Designing a nanobody against a RelE/ParE family toxin

A lysine juts from a helix on the target, a type II toxin-antitoxin system RelE/ParE family toxin from Bacillales, offering a long, greasy stem tipped with positive charge. Our binder is a 121-residue nanobody whose three loops, CDR1, CDR2 and CDR3, face this lysine and the surface beside it. Every structure and binding outcome here is computed from modeled complexes, and none is measured.

Target sequence: MYDIKFASKRVEKEMKSFSKDEIKMIEEAMNILSKNPRPANLDFGSVNRCTDVKRIKAKRLRVFYMIDDKNAVVQIGKIENRDSHCYGKDPRTWFQSRVC

Starting nanobody: QVQLQESGGGLVQPGGSLRLSCAASGRFFFFYDASWFRQAPGKEREFVATAEAFGDKTFYADSVQGRFTVSRDNAKNTVYLQMNSLKPEDTAVYYCAIARHSNRGRRYDYWGQGTQVTVSS

Modelled complex:
């Protein structure tokens, strides 16, 4: 089973903006990732031009993360609701270790 | 389902201190605001303190401000209440409660069974 962690304090603080239903969707997605960090049934893939960063969709949510198989950790770098117009930022800024 | 278990209650002299713990079963405790309530016999349950999810905000009832400190350890799925300068008026059953975080209000989803705190000579 994988441990789920936030990659930064920024991501943790961003969680404050979500509704209770959205937090529930995020919790369910994280539970799925903890059992299987590559869930094919959630549109699993890598981010274009940054294949170290993984992506899933859960309803209106998109979750961007890195997988550390050696330590069984998933680091959540960004969560966005599709209805919010989050313009892309460089995924390399979402994580503290070098990516991409 | 989340189950909450309080501990650390007991008998203490006036002016003494106690530290309450509330351990949450299940996963992803960090999604939840965690609060303490108390109820003395014949009185309504009253709010004591809150440690919000996601960040460092805490809130206190006026009657405990400056004497009690709420804190949380998300790695241990635990919320704490440090109670200092205890008074006989603090005698009550203390309950922890958690609410999945929301940007719109707070409704507690789970409650513990309570732990007795008695402040008496």
């Amino acid at each position: 089973m994988y441990d789920i962690k936030f990659a930064s304090k920024r991501v943790e603080k961003e969680m404050k903006s979500f509704s209770k239903d959205e937090i529930k969707m995020i919790e369910e997605a994280m539970n799925i990732l903890s059992k299987n960090p590559r869930p094919a049934n959630l549109d699993f893939g890598s981010v274009n031009r940054c294949t170290d960063v993984k992506r899933i969709k859960a309803k209106r949510l998109r979750v961007f993360y890195m997988i550390d198989d050696k330590n069984a950790v998933v680091q959540i770098g960004k969560i966005e609701n599709r209805d919010s117009h989050c313009y892309g930022k460089d995924p390399r800024t979402w994580f503290q270790s070098r990516v991409c | 389902q989340v189950q909450l278990q309080e501990s650390g209650g007991g008998l203490v002299q006036p002016g003494g201190s106690l530290r309450l713990s509330c351990a949450a079963s299940g996963r992803f405790f960090f999604f939840y605001d965690a609060s303490w309530f108390r109820q003395a016999p014949g009185k309504e349950r009253e709010f004591v303190a809150t440690a919000e999810a996601f960040g460092d905000k805490t809130f206190y009832a006026d009657s405990v401000q400056g004497r009690f400190t709420v804190s949380r350890d998300n790695a241990k799925n635990t919320v704490y209440l440090q109670m200092n300068s205890l008074k006989p008026e603090d005698t009550a059953v203390y309950y922890c409660a958690i609410a999945r975080h929301s940007n719109r209000g707070r409704r507690y989803d789970y409650w513990g069974q309570g732990t007795q705190v008695t402040v008496s000579s």

Numbering runs sequentially along each chain, with no antibody scheme, which makes that target lysine Lys20. Each mutant is built on and compared with the template, the best design so far. Changes are always in the binder, and the template stays the same unless a mutant is said to replace it.

Does changing arginine 27 to glutamine hurt or help binding?

Prediction: It hurts. In CDR1, Arg27 hydrogen-bonds to target Ser34. The shorter, neutral glutamine bonds to the backbone of target Tyr2 instead, and the binder shifts. Some contacts form, but binder Phe28 leaves target Glu27 and binder Phe31 leaves target Met15. Arginine's reach may help position the loop.

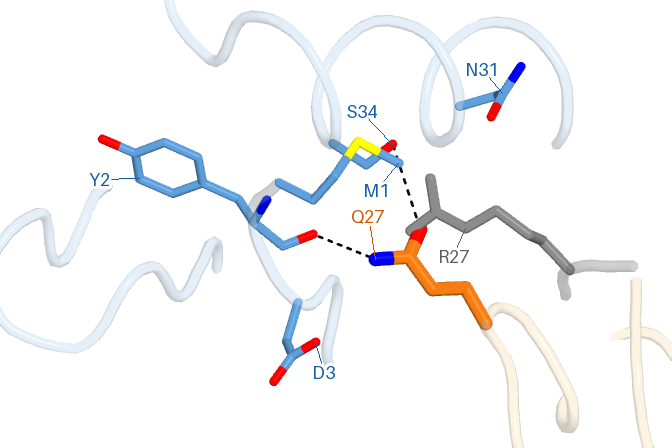
Arginine 27 to glutamine near target Tyr2 and Ser34, with the old side chain gray, the new one orange and target residues blue. Here and below, any dashes link polar atoms that lie close in one sampled model; some don't hold up in repeat predictions, and the text doesn't count them.

Is the mutant with tyrosine 32 to valine and phenylalanine 54 to glutamine an improvement on the template?

Prediction: No, a large step backward. No reliable complex emerges. Tyr32 in CDR1 only grazes target Glu27, whereas Phe54 in CDR2 lies against target Phe6, Glu12, Met15, Lys16 and Ile23. Polar glutamine probably suits that largely greasy patch poorly, though either change could be responsible.

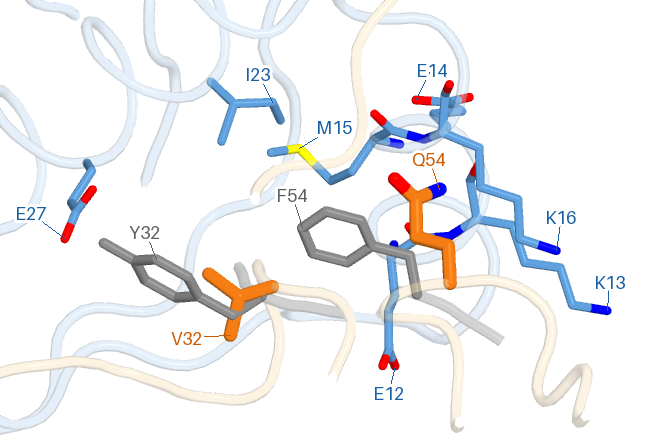
Tyrosine 32 to valine and phenylalanine 54 to glutamine, overlaid on the template's pose near target Met15, Lys16 and Glu27.

True or false: would phenylalanine 28 to leucine, with histidine 101 to valine, cost the binder some binding?

Prediction: False; binding is about the same. In CDR1, leucine keeps the ring's contacts with target Ile4, Met30 and Asn31, giving up Glu27. In CDR3, His101 rests on target Lys16, while valine meets Ile23. Binder Arg27 trades target Ser34 for a salt bridge with Asp3. Gains and losses seem to balance, and neither change is kept.

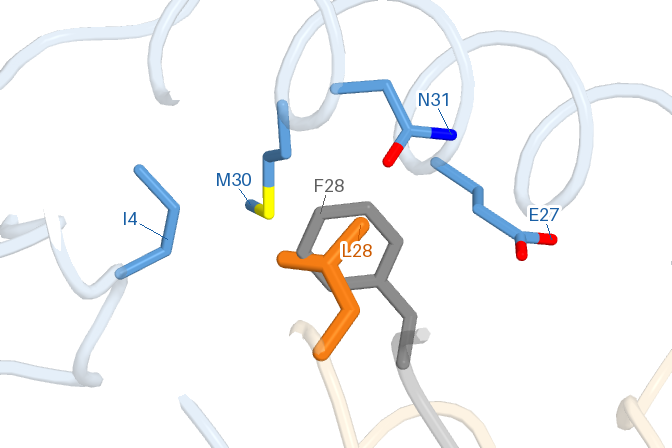
Phenylalanine 28 to leucine beside target Ile4, Glu27, Met30 and Asn31.

Is it true that aspartate 109 to asparagine would impair recognition of the target?

Prediction: True, and severely. Asp109 in CDR3 forms a salt bridge with target Lys20. Asparagine has nearly the same shape but no charge, and the mutant finds no dependable placement. This suggests that the charge pair anchors the loop.

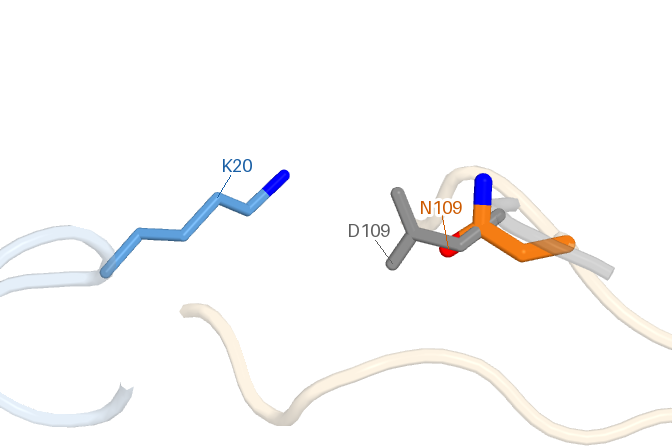
Aspartate 109 to asparagine beside target Lys20.

Would phenylalanine 54 to glutamate hurt the binder's grip?

Prediction: Yes, it would greatly weaken it. The model cannot settle on a complex. Glutamate puts a charge where the ring covers target Phe6, Met15 and Ile23, with acidic Glu12 nearby. Together with the glutamine mutant, this points to a need for a nonpolar side chain.

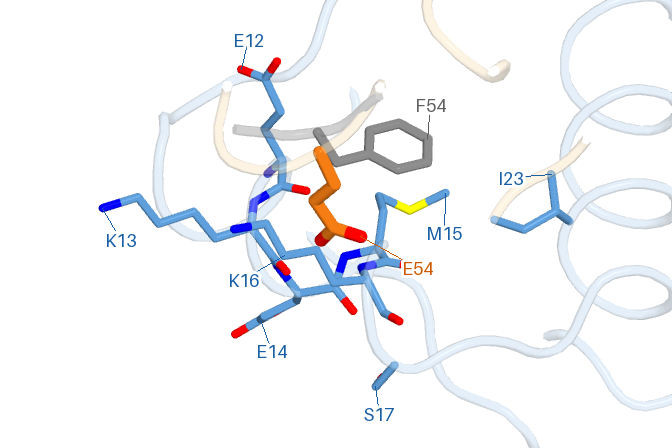
Phenylalanine 54 to glutamate, overlaid on the template's pose near target Glu12, Met15, Lys16 and Ile23.

Does tyrosine 32 to histidine help or hurt?

Prediction: It hurts badly. No convincing binding arrangement remains. The faint contact between Tyr32 and target Glu27 does not explain so large an effect; perhaps the tyrosine supports the shape of the binder's loops.

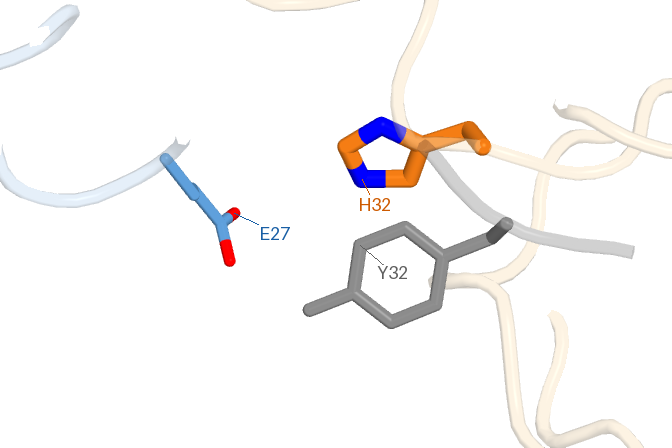
Tyrosine 32 to histidine beside target Glu27.

Does phenylalanine 28 to methionine, with serine 102 to aspartate, improve on the template?

Prediction: No, a step backward. Methionine reaches target Ile4, Met30 and Asn31, as leucine does. Ser102 in CDR3 sits against target Lys20, but aspartate makes no lasting contact despite its complementary charge. The binder moves, gaining a salt bridge from its Asp56 to target Lys16 while its Phe54 slips off target Phe6 and Lys16. The lost packing may outweigh the bridge.

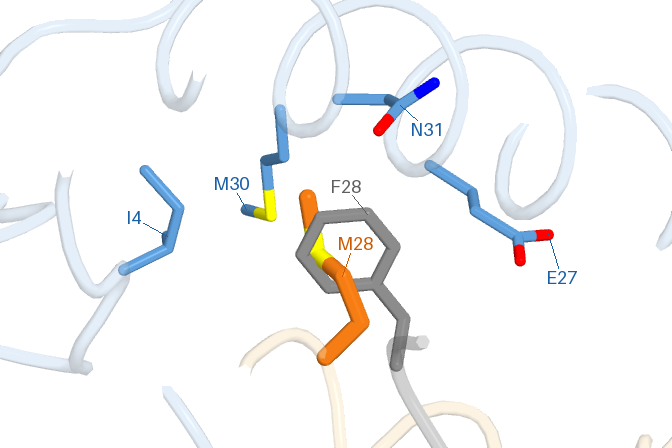
Phenylalanine 28 to methionine beside target Ile4, Glu27, Met30 and Asn31.

True or false: would tyrosine 32 to serine, with asparagine 103 to glycine, cost some binding?

Prediction: True, much binding is lost. The complex becomes too uncertain to read. Asn103 in CDR3 hydrogen-bonds to the backbone at target Ser17 and Phe18; glycine removes its side chain and may loosen the loop. Yet replacing Tyr32 is damaging even alone, so the glycine's share is unknown.

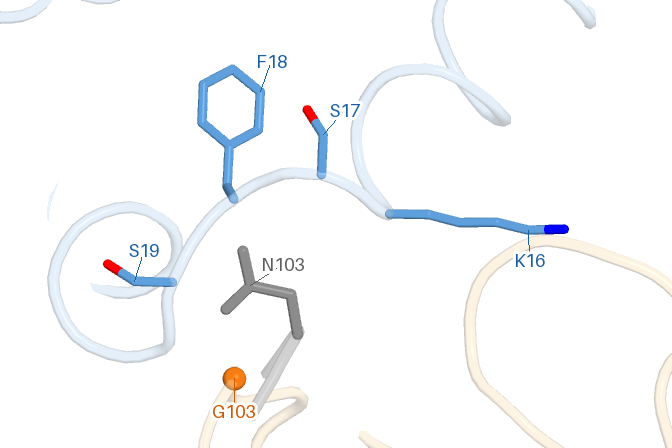
Asparagine 103 to glycine, overlaid on the template's pose near target Ser17 and Phe18.

Is it true that glycine 55 to lysine, with arginine 100 to tryptophan, would impair recognition?

Prediction: True, recognition would be badly impaired. No trustworthy pose appears. Arg100 in CDR3 lies along target Lys20, Ile23 and Lys24 and forms a salt bridge with Glu27, which tryptophan cannot do. Gly55 in CDR2 just brushes target Glu12 and Lys16, where a lysine might crowd the interface. Either change could explain the loss.

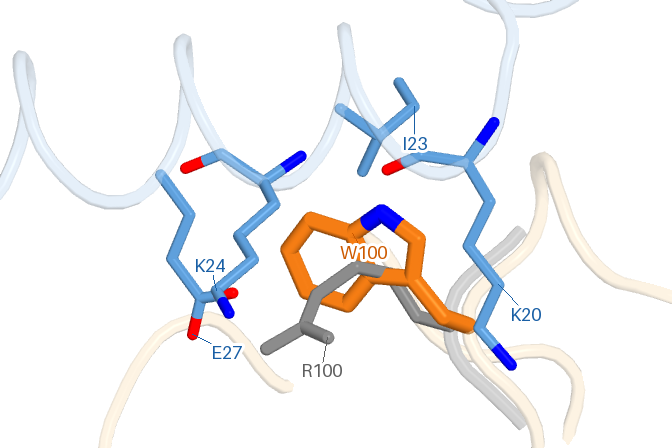
Arginine 100 to tryptophan, overlaid on the template's pose near target Lys20, Ile23, Lys24 and Glu27.

Would phenylalanine 31 to isoleucine, with phenylalanine 54 to glutamine, hurt the grip?

Prediction: Yes, it would weaken it sharply. Again the binder has no clear placement. In the template, Phe31 of CDR1 nestles among target Met15, Ile23, Ile26, Glu27 and Met30. Every polar replacement of Phe54 so far has fared this way, so the pair says little about isoleucine itself.

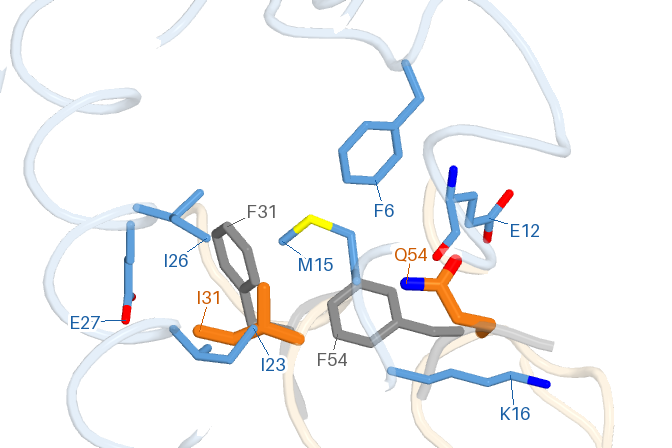
Phenylalanine 31 to isoleucine and phenylalanine 54 to glutamine, overlaid on the template's pose near target Phe6, Met15 and Ile23.

Does phenylalanine 28 to leucine, with histidine 101 to threonine, hurt or help?

Prediction: It hurts. Leucine again covers target Ile4, Met30 and Asn31. Threonine leaves target Lys16 and only skims Lys20 and Ile23, while binder Arg27 loses its bond to target Ser34. The earlier leucine mutant differs only in having valine at 101, so swapping a methyl for a hydroxyl there appears costly.

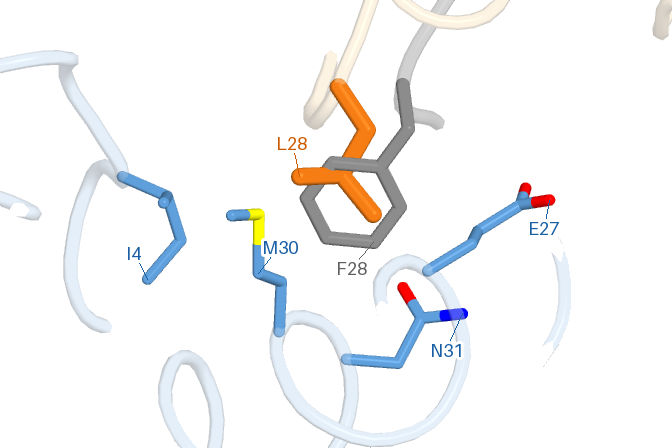
Phenylalanine 28 to leucine beside target Ile4, Glu27, Met30 and Asn31.

Is the mutant with phenylalanine 31 to isoleucine and histidine 101 to valine an improvement on the template?

Prediction: Yes, an improvement. Isoleucine keeps target Met15 and Glu27, lets go of Ile23, Ile26 and Met30, and reaches Phe6. Valine moves position 101 from target Lys16 to Met15. Binder Asp56 gains a salt bridge with target Lys16, and binder Ser102 bonds to the backbone of target Phe18. The smaller side chains may let the loops seat better, though this mutant cannot divide the credit. It becomes the template.

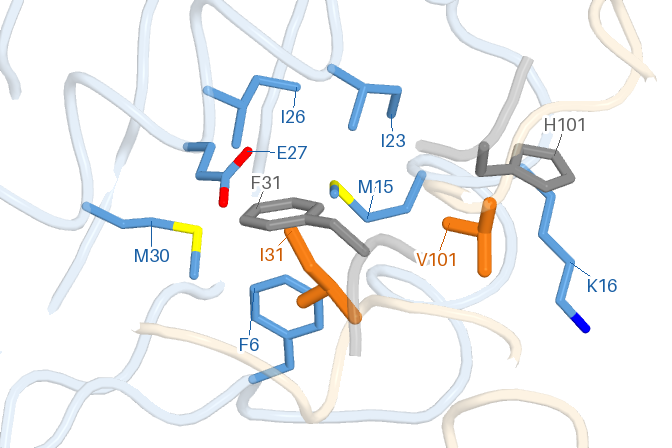
Phenylalanine 31 to isoleucine and histidine 101 to valine near target Phe6, Met15, Lys16 and Glu27.

True or false: would arginine 27 to serine cost some binding?

Prediction: True, and the loss is large. The hydrogen bond from Arg27 to target Ser34 gives way to no credible complex at all. As with glutamine, the likely shortfall is reach, positive charge or both.

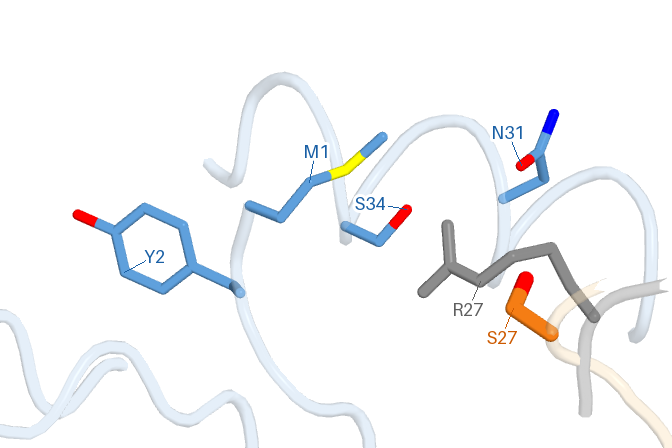
Arginine 27 to serine, overlaid on the template's pose near target Asn31 and Ser34.

Is it true that arginine 107 to threonine would impair recognition?

Prediction: Not true; recognition would improve. In this template, Arg107 of CDR3 hardly meets target Lys20. With threonine, the binder's backbone hydrogen-bonds to that lysine at both 107 and 100. Binder Phe54 adds a backbone bond to target Lys9, and binder Arg104 bonds to the backbone of target Ser17, although Val101 leaves target Met15. Removing a positive charge plausibly lets Lys20 come closer. This mutant becomes the template.

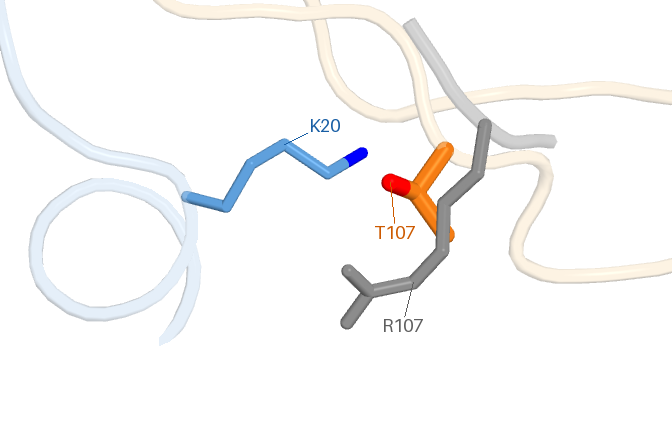
Arginine 107 to threonine beside target Lys20.

Would changing isoleucine 31 back to phenylalanine hurt the grip?

Prediction: Yes, it would weaken it greatly. The ring regains target Ile23, Ile26 and Met30 but loses Phe6, and the binder shifts. Binder Tyr32 loses the hydrogen bond it now makes to target Glu27, and binder Phe54 loses its bond to target Lys9. This single change shows that isoleucine matters in this template, probably because its compact shape lets the neighbors fit.

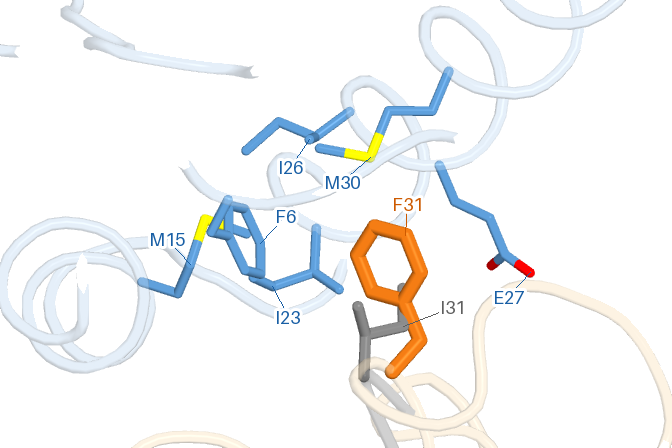
Isoleucine 31 to phenylalanine among target Phe6, Met15, Ile23, Ile26, Glu27 and Met30.

Does arginine 100 to tryptophan, with asparagine 103 to glutamine, help or hurt?

Prediction: It hurts a great deal. Tryptophan lies on target Ser19, Lys20 and Ile23 and bonds to the backbone of Phe18, but the salt bridge with Glu27 is gone. Asn103 has a backbone bond with target Lys16 in this template, while the longer glutamine holds no stable contact. Both losses may contribute.

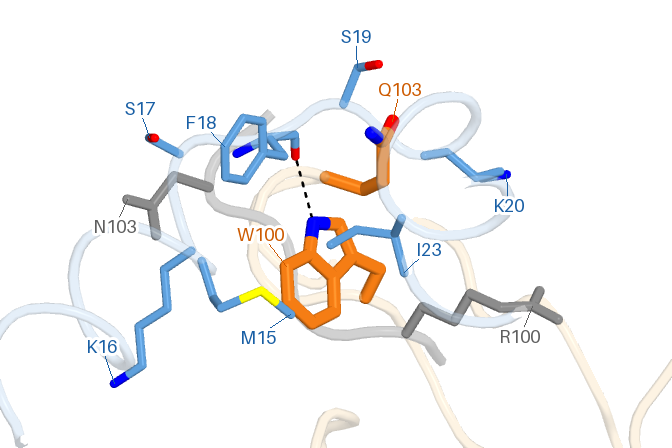
Arginine 100 to tryptophan and asparagine 103 to glutamine near target Lys16, Phe18, Ser19, Lys20 and Ile23.

The best design overall carries phenylalanine 31 to isoleucine, histidine 101 to valine and arginine 107 to threonine. It is predicted to be far better than the starting nanobody, with a confidently modeled interface.

Final nanobody: QVQLQESGGGLVQPGGSLRLSCAASGRFFFIYDASWFRQAPGKEREFVATAEAFGDKTFYADSVQGRFTVSRDNAKNTVYLQMNSLKPEDTAVYYCAIARVSNRGRTYDYWGQGTQVTVSS

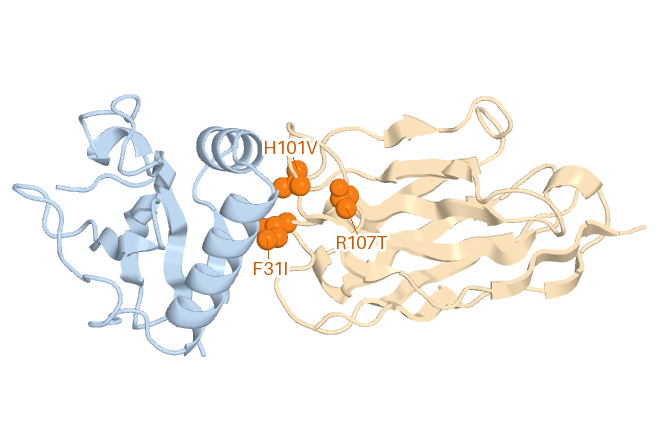
The final complex, with the target pale blue, the binder pale orange and the side chains that differ from the start as orange spheres.

What does this target want? Around its Phe6 and Met15, the predictions favor fitted nonpolar side chains on the binder: a ring at 54 and compact isoleucine at 31. Binder Phe28 covers target Ile4 and Met30, with leucine tolerated in one pairing, and valine suits binder position 101 better than threonine. Target Lys20 is best served by a negative charge at binder position 109 and a small, neutral residue at 107.

The predictions also favor keeping binder Arg27 for target Ser34 and binder Tyr32 for target Glu27. Binder Arg100 and Asn103 look worth keeping too, though neither is changed alone. Avoid polar residues at 54, a neutral 109, shorter side chains at 27, and bulk at 31 that adds contacts at its neighbors' expense.